# Mutational analysis of a minibinder against UPF0251 protein DUD33_03510

The target is UPF0251 protein DUD33_03510 from Coriobacteriales.

Target sequence: MAGRRKKVRYVGLMPEYVGFAPEGAGSNAEATVTLTLDELESVRLIDLEGASQADAAQAMGVARATVAGIYEQARHKLADAVVNGKRLVVSGGDVEFHPAAANPLRGWPQDKGEKIMRVAVTYQDGQVFQHFGRTEQFKVYDVEAGKVTSSSVVGSNGVSHGALAGLLAQGGVDVLICGGIGGGAMNALAGAGIKVYPGAEGSADEAMRAFLAGTLPQFDGVTCGGHEHGDGCGHGGHGGCGHGDHEHGEGCGCH

Starting binder sequence: GRFRLTPTAIARFIKRNAGAAEMLFFVYHYKSRRALIRKGLSPAEAERQAERFMRFVRRVVSQ

Backbone model:
Amino acid sequence: MAGRRKKVRYVGLMPEYVGFAPEGAGSNAEATVTLTLDELESVRLIDLEGASQADAAQAMGVARATVAGIYEQARHKLADAVVNGKRLVVSGGDVEFHPAAANPLRGWPQDKGEKIMRVAVTYQDGQVFQHFGRTEQFKVYDVEAGKVTSSSVVGSNGVSHGALAGLLAQGGVDVLICGGIGGGAMNALAGAGIKVYPGAEGSADEAMRAFLAGTLPQFDGVTCGGHEHGDGCGHGGHGGCGHGDHEHGEGCGCH
Amino acid sequence: GRFRLTPTAIARFIKRNAGAAEMLFFVYHYKSRRALIRKGLSPAEAERQAERFMRFVRRVVSQ
Repeated sequence: MAGRRKKVRYVGLMPEYVGFAPEGAGSNAEATVTLTLDELESVRLIDLEGASQADAAQAMGVARATVAGIYEQARHKLADAVVNGKRLVVSGGDVEFHPAAANPLRGWPQDKGEKIMRVAVTYQDGQVFQHFGRTEQFKVYDVEAGKVTSSSVVGSNGVSHGALAGLLAQGGVDVLICGGIGGGAMNALAGAGIKVYPGAEGSADEAMRAFLAGTLPQFDGVTCGGHEHGDGCGHGGHGGCGHGDHEHGEGCGCH
Repeated sequence: GRFRLTPTAIARFIKRNAGAAEMLFFVYHYKSRRALIRKGLSPAEAERQAERFMRFVRRVVSQ
């Protein structure tokens, strides 16, 4: 409609390579096809990542009909370049970079059988890392029939401490073993259906073995005062307090 | 913060102001990092993503 500005398209990944040429491109008849950033993004989401056009439209911040048009043009340009031996250059587009649409599960295991239980441990150098909101790694164990069948160390991939519960849920984690953890994180994990065993210390593999043996205690690690300390919330082995099921405050991300 | 991570517009501006290109690369790297922090990325992740964004901008300017 006349008088309306085109909506800016969100792109989740900036390309590392912007020029492609046919082999033997020393001939003088080298036409160029320009693929815009939003056209590349539509192909990445739909053809590489397997998104529906509806999901791609949501990710790009535009209407479904707009994505359908962008995607149709992108496919035509790619076919033209490949079939007719043209150079392809990635440039242009009325876009804004939004990296939150990037793959947060880079490096995470992909095996997802229905009978597989997935356990994550907050992790650093063989040990249970004591601050859930600050963990840069998890050790992820897949369990079938009560036995660990694989394990790997994965990154939190720069996901903010407030979004770590979402990362774990997306990764298919059923159980978290950790040290200290705040009430806000506990609530988010519970909402995602993740069972939490806080207060673990020492070797990650030993904590995992204790979990499988049924000997890993489940503590209610309440953190008070908005200060982040391991002052017994992750260490209480004494069960006489009646602290189970208490909610933690939202302050686990602060000092 | 009204700064938007619009790589094509930034690259075009830097091309038109080539005599100041290195200063403008520095300024836009800084602005990008700040914008990403305001969007909720950690400082470490914001730096990584700003570097990736500015690599693309530099490549386009060099074409």

All structures and binding changes described here are computational predictions, not experimental observations.

Step 1. The starting binder, which serves as the baseline, is mutated from F to W at position 56, where helix 3 rests against target V18 and L37. In this variant, predicted recognition of the target is far poorer than in the baseline. No reliable binding geometry emerges, possibly because the larger indole does not fit this hydrophobic patch.

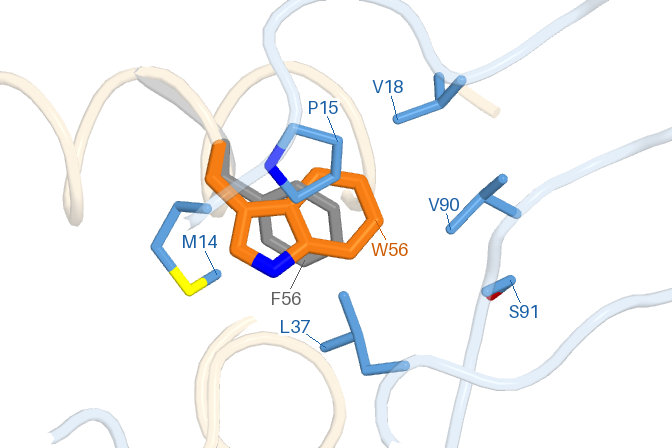
Binder F to W at position 56, with the old side chain gray, the new one orange, and target M14, P15, V18, L37, V90 and S91 blue. Each close-up shows one of several predicted models, with close polar atoms joined by dashes; only those that persist from model to model count as bonds in the text.

Step 2. R to V at position 4 replaces a loop residue lying against target V8. The variant is predicted to engage the target less strongly than the baseline does. Its placement is uncertain, but the short, neutral valine may lack the reach or charge this site needs.

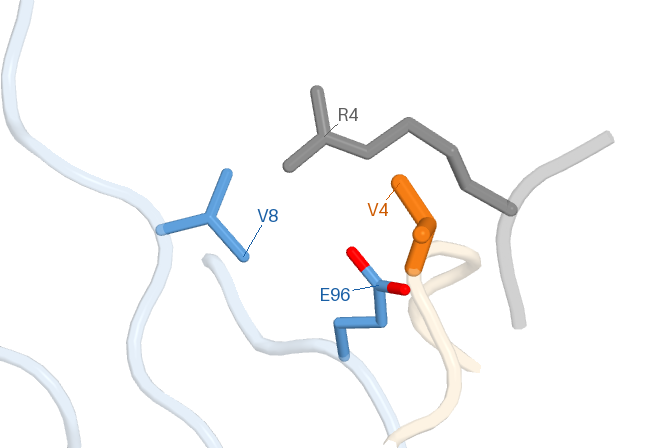
R to V at binder position 4, with target V8 and E96.

Step 3. L to R at position 5 is paired with L to V at position 36. Loop residue L5 hydrogen-bonds to target F97, backbone to backbone, while L36 in helix 2 has no stable contact. The predicted effect is a large impairment. The complex is poorly defined, and neither mutation can be blamed individually.

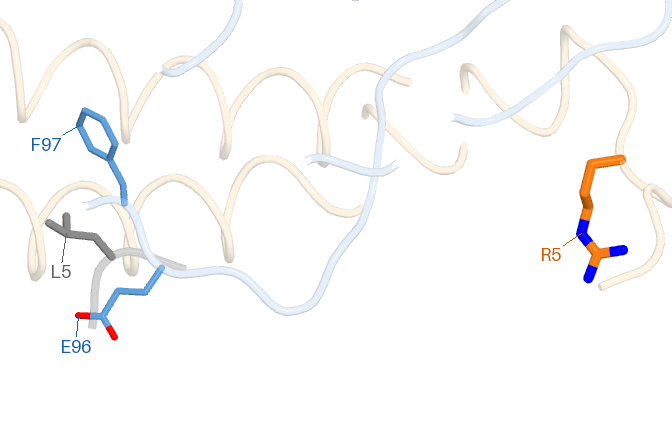
L to R at binder position 5, beside target E96 and F97.

Step 4. Q to R at position 63 alters the binder's C-terminal residue, which has no consistent partner on the target. Predicted affinity decreases relative to the baseline. The variant cannot be placed reliably, and the contacts do not explain the loss.

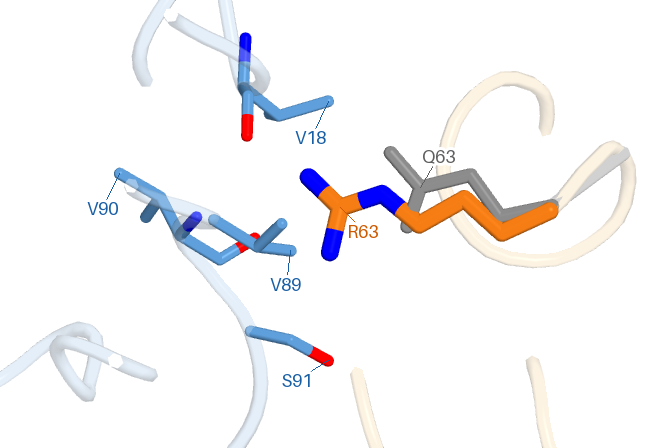
Q to R at binder position 63, near target V18, V89, V90 and S91.

Step 5. T to L at position 6 changes a loop residue that only grazes target V95. Modelled recognition is much poorer than in the baseline, with no dependable bound arrangement. Threonine just ahead of a helix often caps it, so leucine may unsettle the start of helix 1.

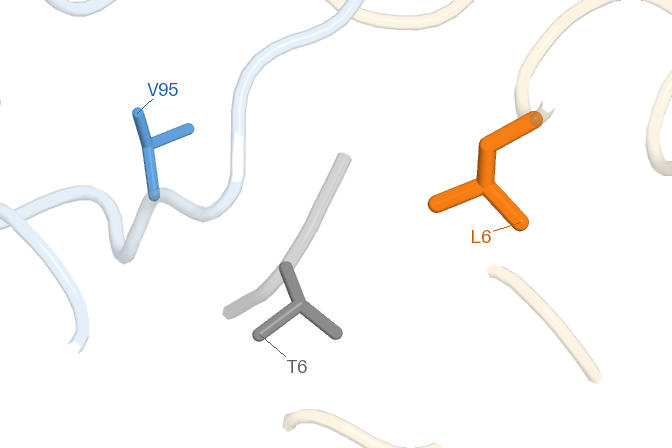
T to L at binder position 6, with target V95.

Step 6. G to N at position 40, in a loop, accompanies R to F at position 59, in helix 3. Neither original residue steadily touches the target. The variant is expected to engage far less strongly than the baseline does. Its contacts are unresolved, and the two effects cannot be separated.

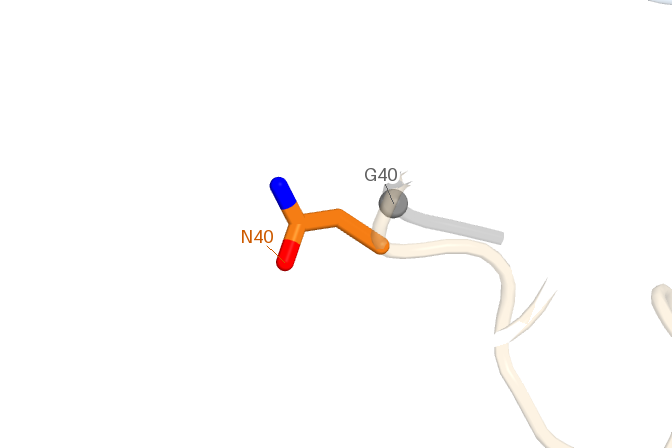
G to N at binder position 40, with no target residue near enough to draw.

Step 7. L to H at position 5 is combined with E to M at position 45. L5 pairs with the backbone of target F97, whereas E45 in helix 3 lacks a regular partner. A severe impairment is predicted. No clear docking results; disturbed backbone pairing is one possible cause, although position 45 may contribute.

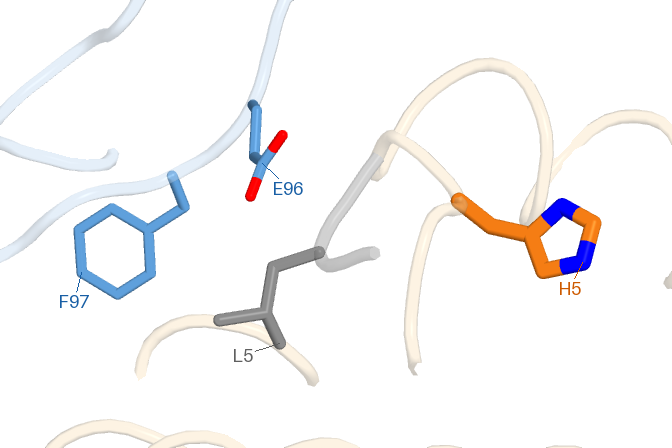
L to H at binder position 5, alongside target E96 and F97.

Step 8. R to W at position 59 changes a helix 3 residue with no persistent target contact in the baseline. Computed affinity drops sharply. The variant has no trustworthy placement, and the contacts do not show why the exchange is costly in this background.

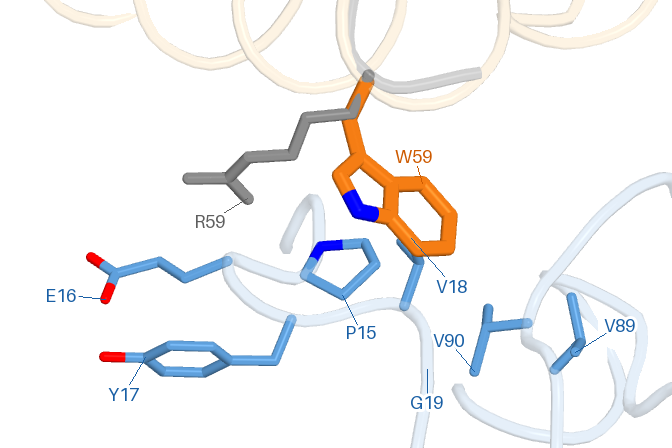
R to W at binder position 59, near target E16, V18, V89 and V90.

Step 9. R to F at position 52 replaces another helix 3 arginine without a steady partner. Predicted recognition is poorer than in the baseline. The new contacts are uncertain, though losing a charged, flexible side chain may be unfavorable here.

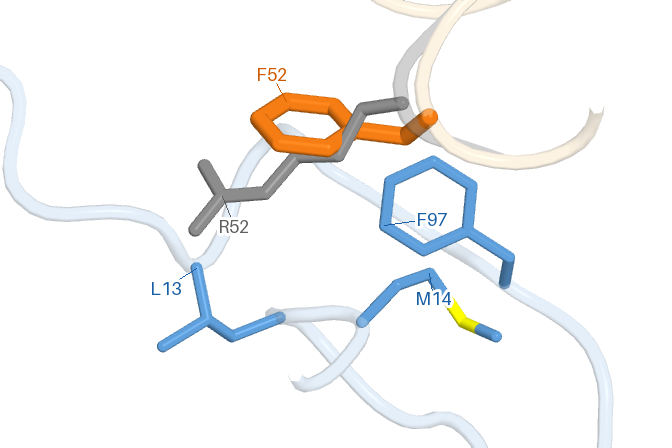
R to F at binder position 52, with target L13, M14 and F97.

Step 10. G to L at position 40 comes with F to Y at position 53. The loop glycine makes no lasting contact, while F53 in helix 3 leans on target M14. The variant is predicted to engage much more weakly than the baseline, and its orientation is unsettled. Lost loop flexibility or a hydroxyl in a nonpolar contact could each be responsible.

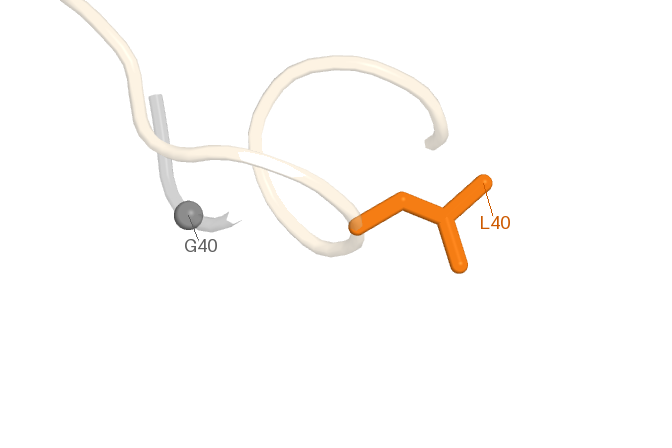
G to L at binder position 40, with no target residue within drawing range.

Step 11. Q to I at position 49 alters a helix 3 residue that does not consistently reach the target. The expected result is a large impairment. No reliable complex forms in the model, perhaps because beta-branched isoleucine suits the helix less well than glutamine.

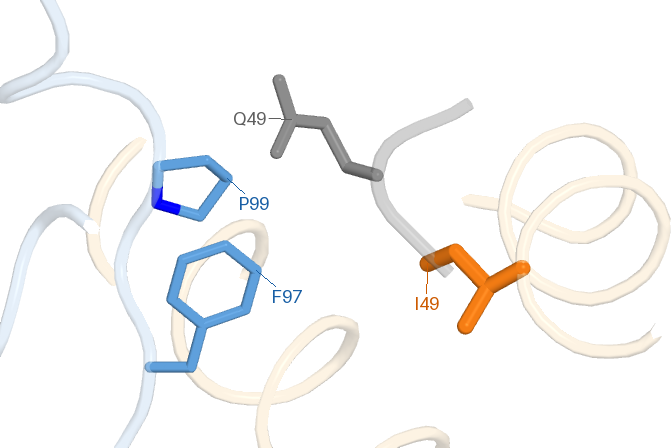
Q to I at binder position 49, near target F97 and P99.

Step 12. R to A at position 48 shortens the adjacent helix 3 residue, also without a stable target contact. Predicted affinity falls far below the baseline. The bound geometry is undetermined, and the contacts offer no explanation.

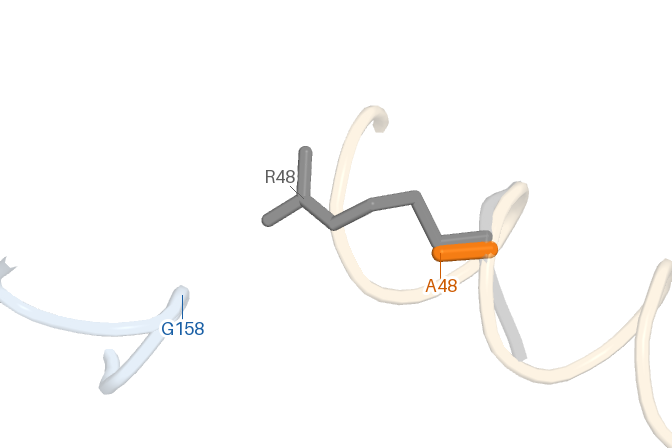
R to A at binder position 48, with target G158.

Step 13. L to V at position 5 changes only the loop residue bonded to the backbone of target F97. Modelled recognition is far poorer than in the baseline, with no well-defined complex. Valine retains the same backbone groups, so this result, like those with arginine and histidine, suggests that leucine's shape helps position the loop.

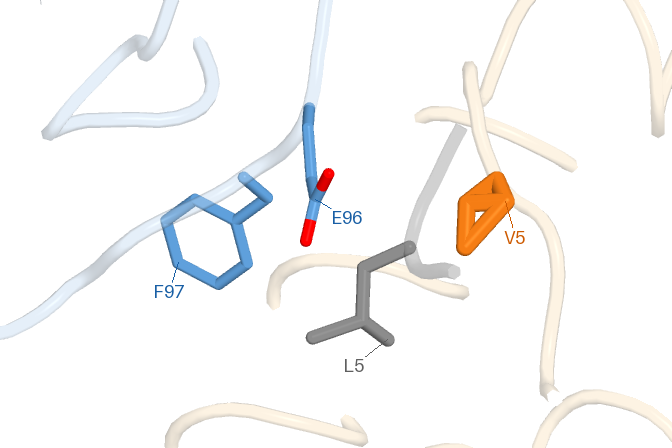
L to V at binder position 5, next to target E96 and F97.

Step 14. Q to E at position 49 places an acid at a helix 3 site lacking steady contacts. The variant is predicted to engage far less strongly than the baseline, which remains the starting binder. Its placement is unreliable. Since both isoleucine and the similarly shaped glutamate do poorly, glutamine's neutral amide may itself matter.

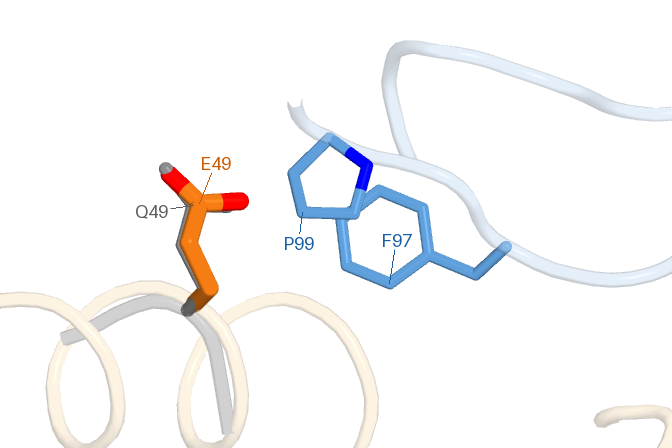
Q to E at binder position 49, with target F97 and P99.

Step 15. T to F at position 8 replaces a helix 1 residue that just brushes target G92 and G93. The predicted effect is a large improvement, and this variant becomes the baseline. F8 nestles against target L37, S91, G92 and V95, and the binder shifts on the target. Elsewhere, binder F26 now meets target R118, binder K31 hydrogen-bonds to target Q170, and binder K39 forms a backbone-to-backbone hydrogen bond with target N103. The ring probably fills a largely nonpolar hollow that threonine leaves empty, anchoring an orientation that brings helix 2 into play.

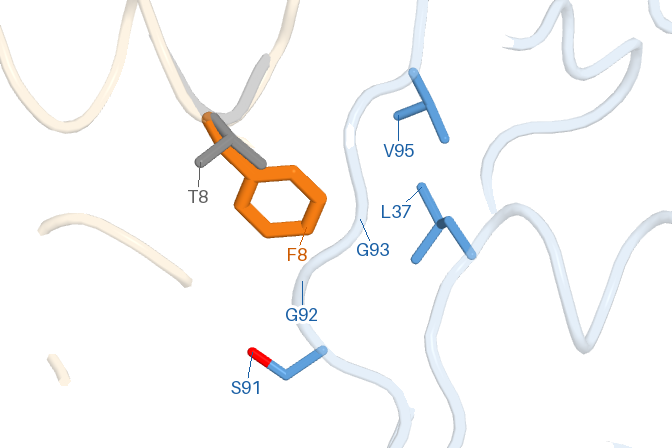
T to F at binder position 8, with target L37, S91, G92, G93 and V95.

Step 16. K to S at position 31 is paired with F to Y at position 56. In the baseline, K31 in helix 2 hydrogen-bonds to target Q170, and F56 contacts target M14, P15, V18 and L37. Computed affinity decreases greatly, so the pair is not retained. No dependable structure results. Serine may be too short to reach Q170, but this step does not separate the mutations.

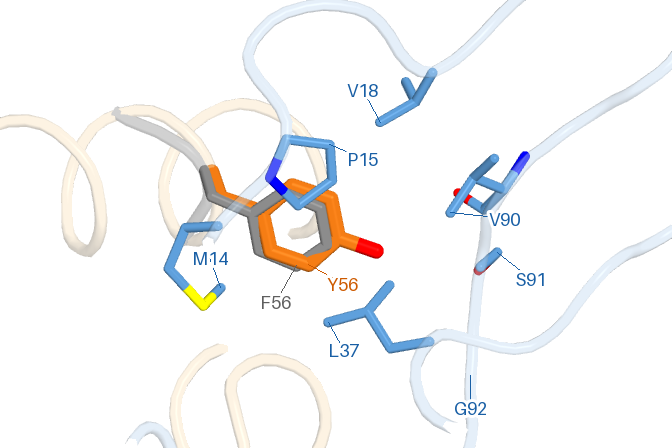
F to Y at binder position 56, among target M14, P15, V18, L37 and V90.

Step 17. F to Y at position 56 is combined with R to W at position 59, both in helix 3. F56 sits against target M14, P15, V18 and L37, while R59 now touches target V18 and hydrogen-bonds to the backbone of target E16. Predicted recognition improves over the baseline, and both mutations are kept. Y56 preserves the ring's contacts and adds a hydrogen bond to the backbone of target V90. W59 gives up the E16 bond and lies across target V18, V89 and S91, while binder L41 loses contact with target A101. The new bond and broader packing plausibly outweigh these losses, although neither mutation can take sole credit. Tryptophan's poor showing in step 8 suggests that it depends on F8, Y56 or both.

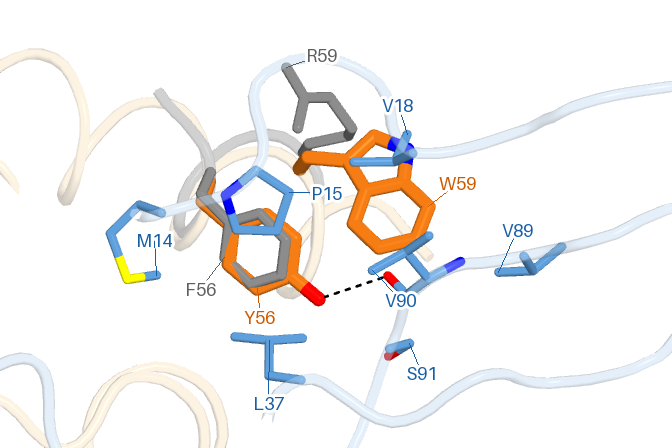
F to Y at binder position 56 and R to W at position 59, with target M14, P15, V18, L37, V89, V90 and S91.

The best design is the step 17 variant, carrying F8, Y56 and W59. It is predicted to bind far better than the starting binder, and its interface is modelled with confidence.

Final binder sequence: GRFRLTPFAIARFIKRNAGAAEMLFFVYHYKSRRALIRKGLSPAEAERQAERFMRYVRWVVSQ

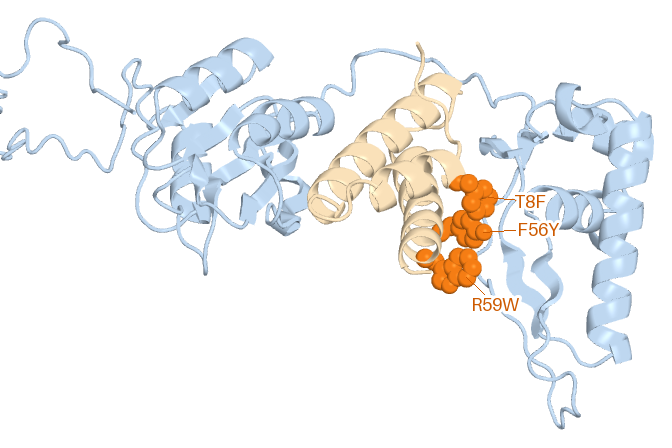
The whole final complex, with the target pale blue, the binder pale orange and side chains that differ from the start as orange spheres.

The predictions favor aromatic side chains on the target surface around M14, V18, L37 and V95. Binder F8 gives the clearest gain, with P7 and F53 also covering this region. Alongside F8, the favored helix 3 pairing is Y56, which combines packing with a hydrogen bond, and the broad ring of W59. The binder's N-terminal loop is best left with R4, which forms a salt bridge to target E96 in the final complex, L5 against target F97, and T6.

In the final model, binder M23, F26, V27 and Y30 cover a second, mostly nonpolar patch around target L167 and G171, although these positions are untested. Polar residues complete the interface: binder K31 bonds to target Q170, binder Q49 rests on target F97, and binder R52 and R55 form salt bridges with target E16.

As tested in the starting background, the predictions disfavor tryptophan at binder position 56, valine at 4 or 5, leucine at 6, arginine at 63, and the replacements tried for R48, Q49 and R52. A residue without steady contacts is therefore not necessarily free to change, and a mutation disfavored alone may still belong in a favorable combination.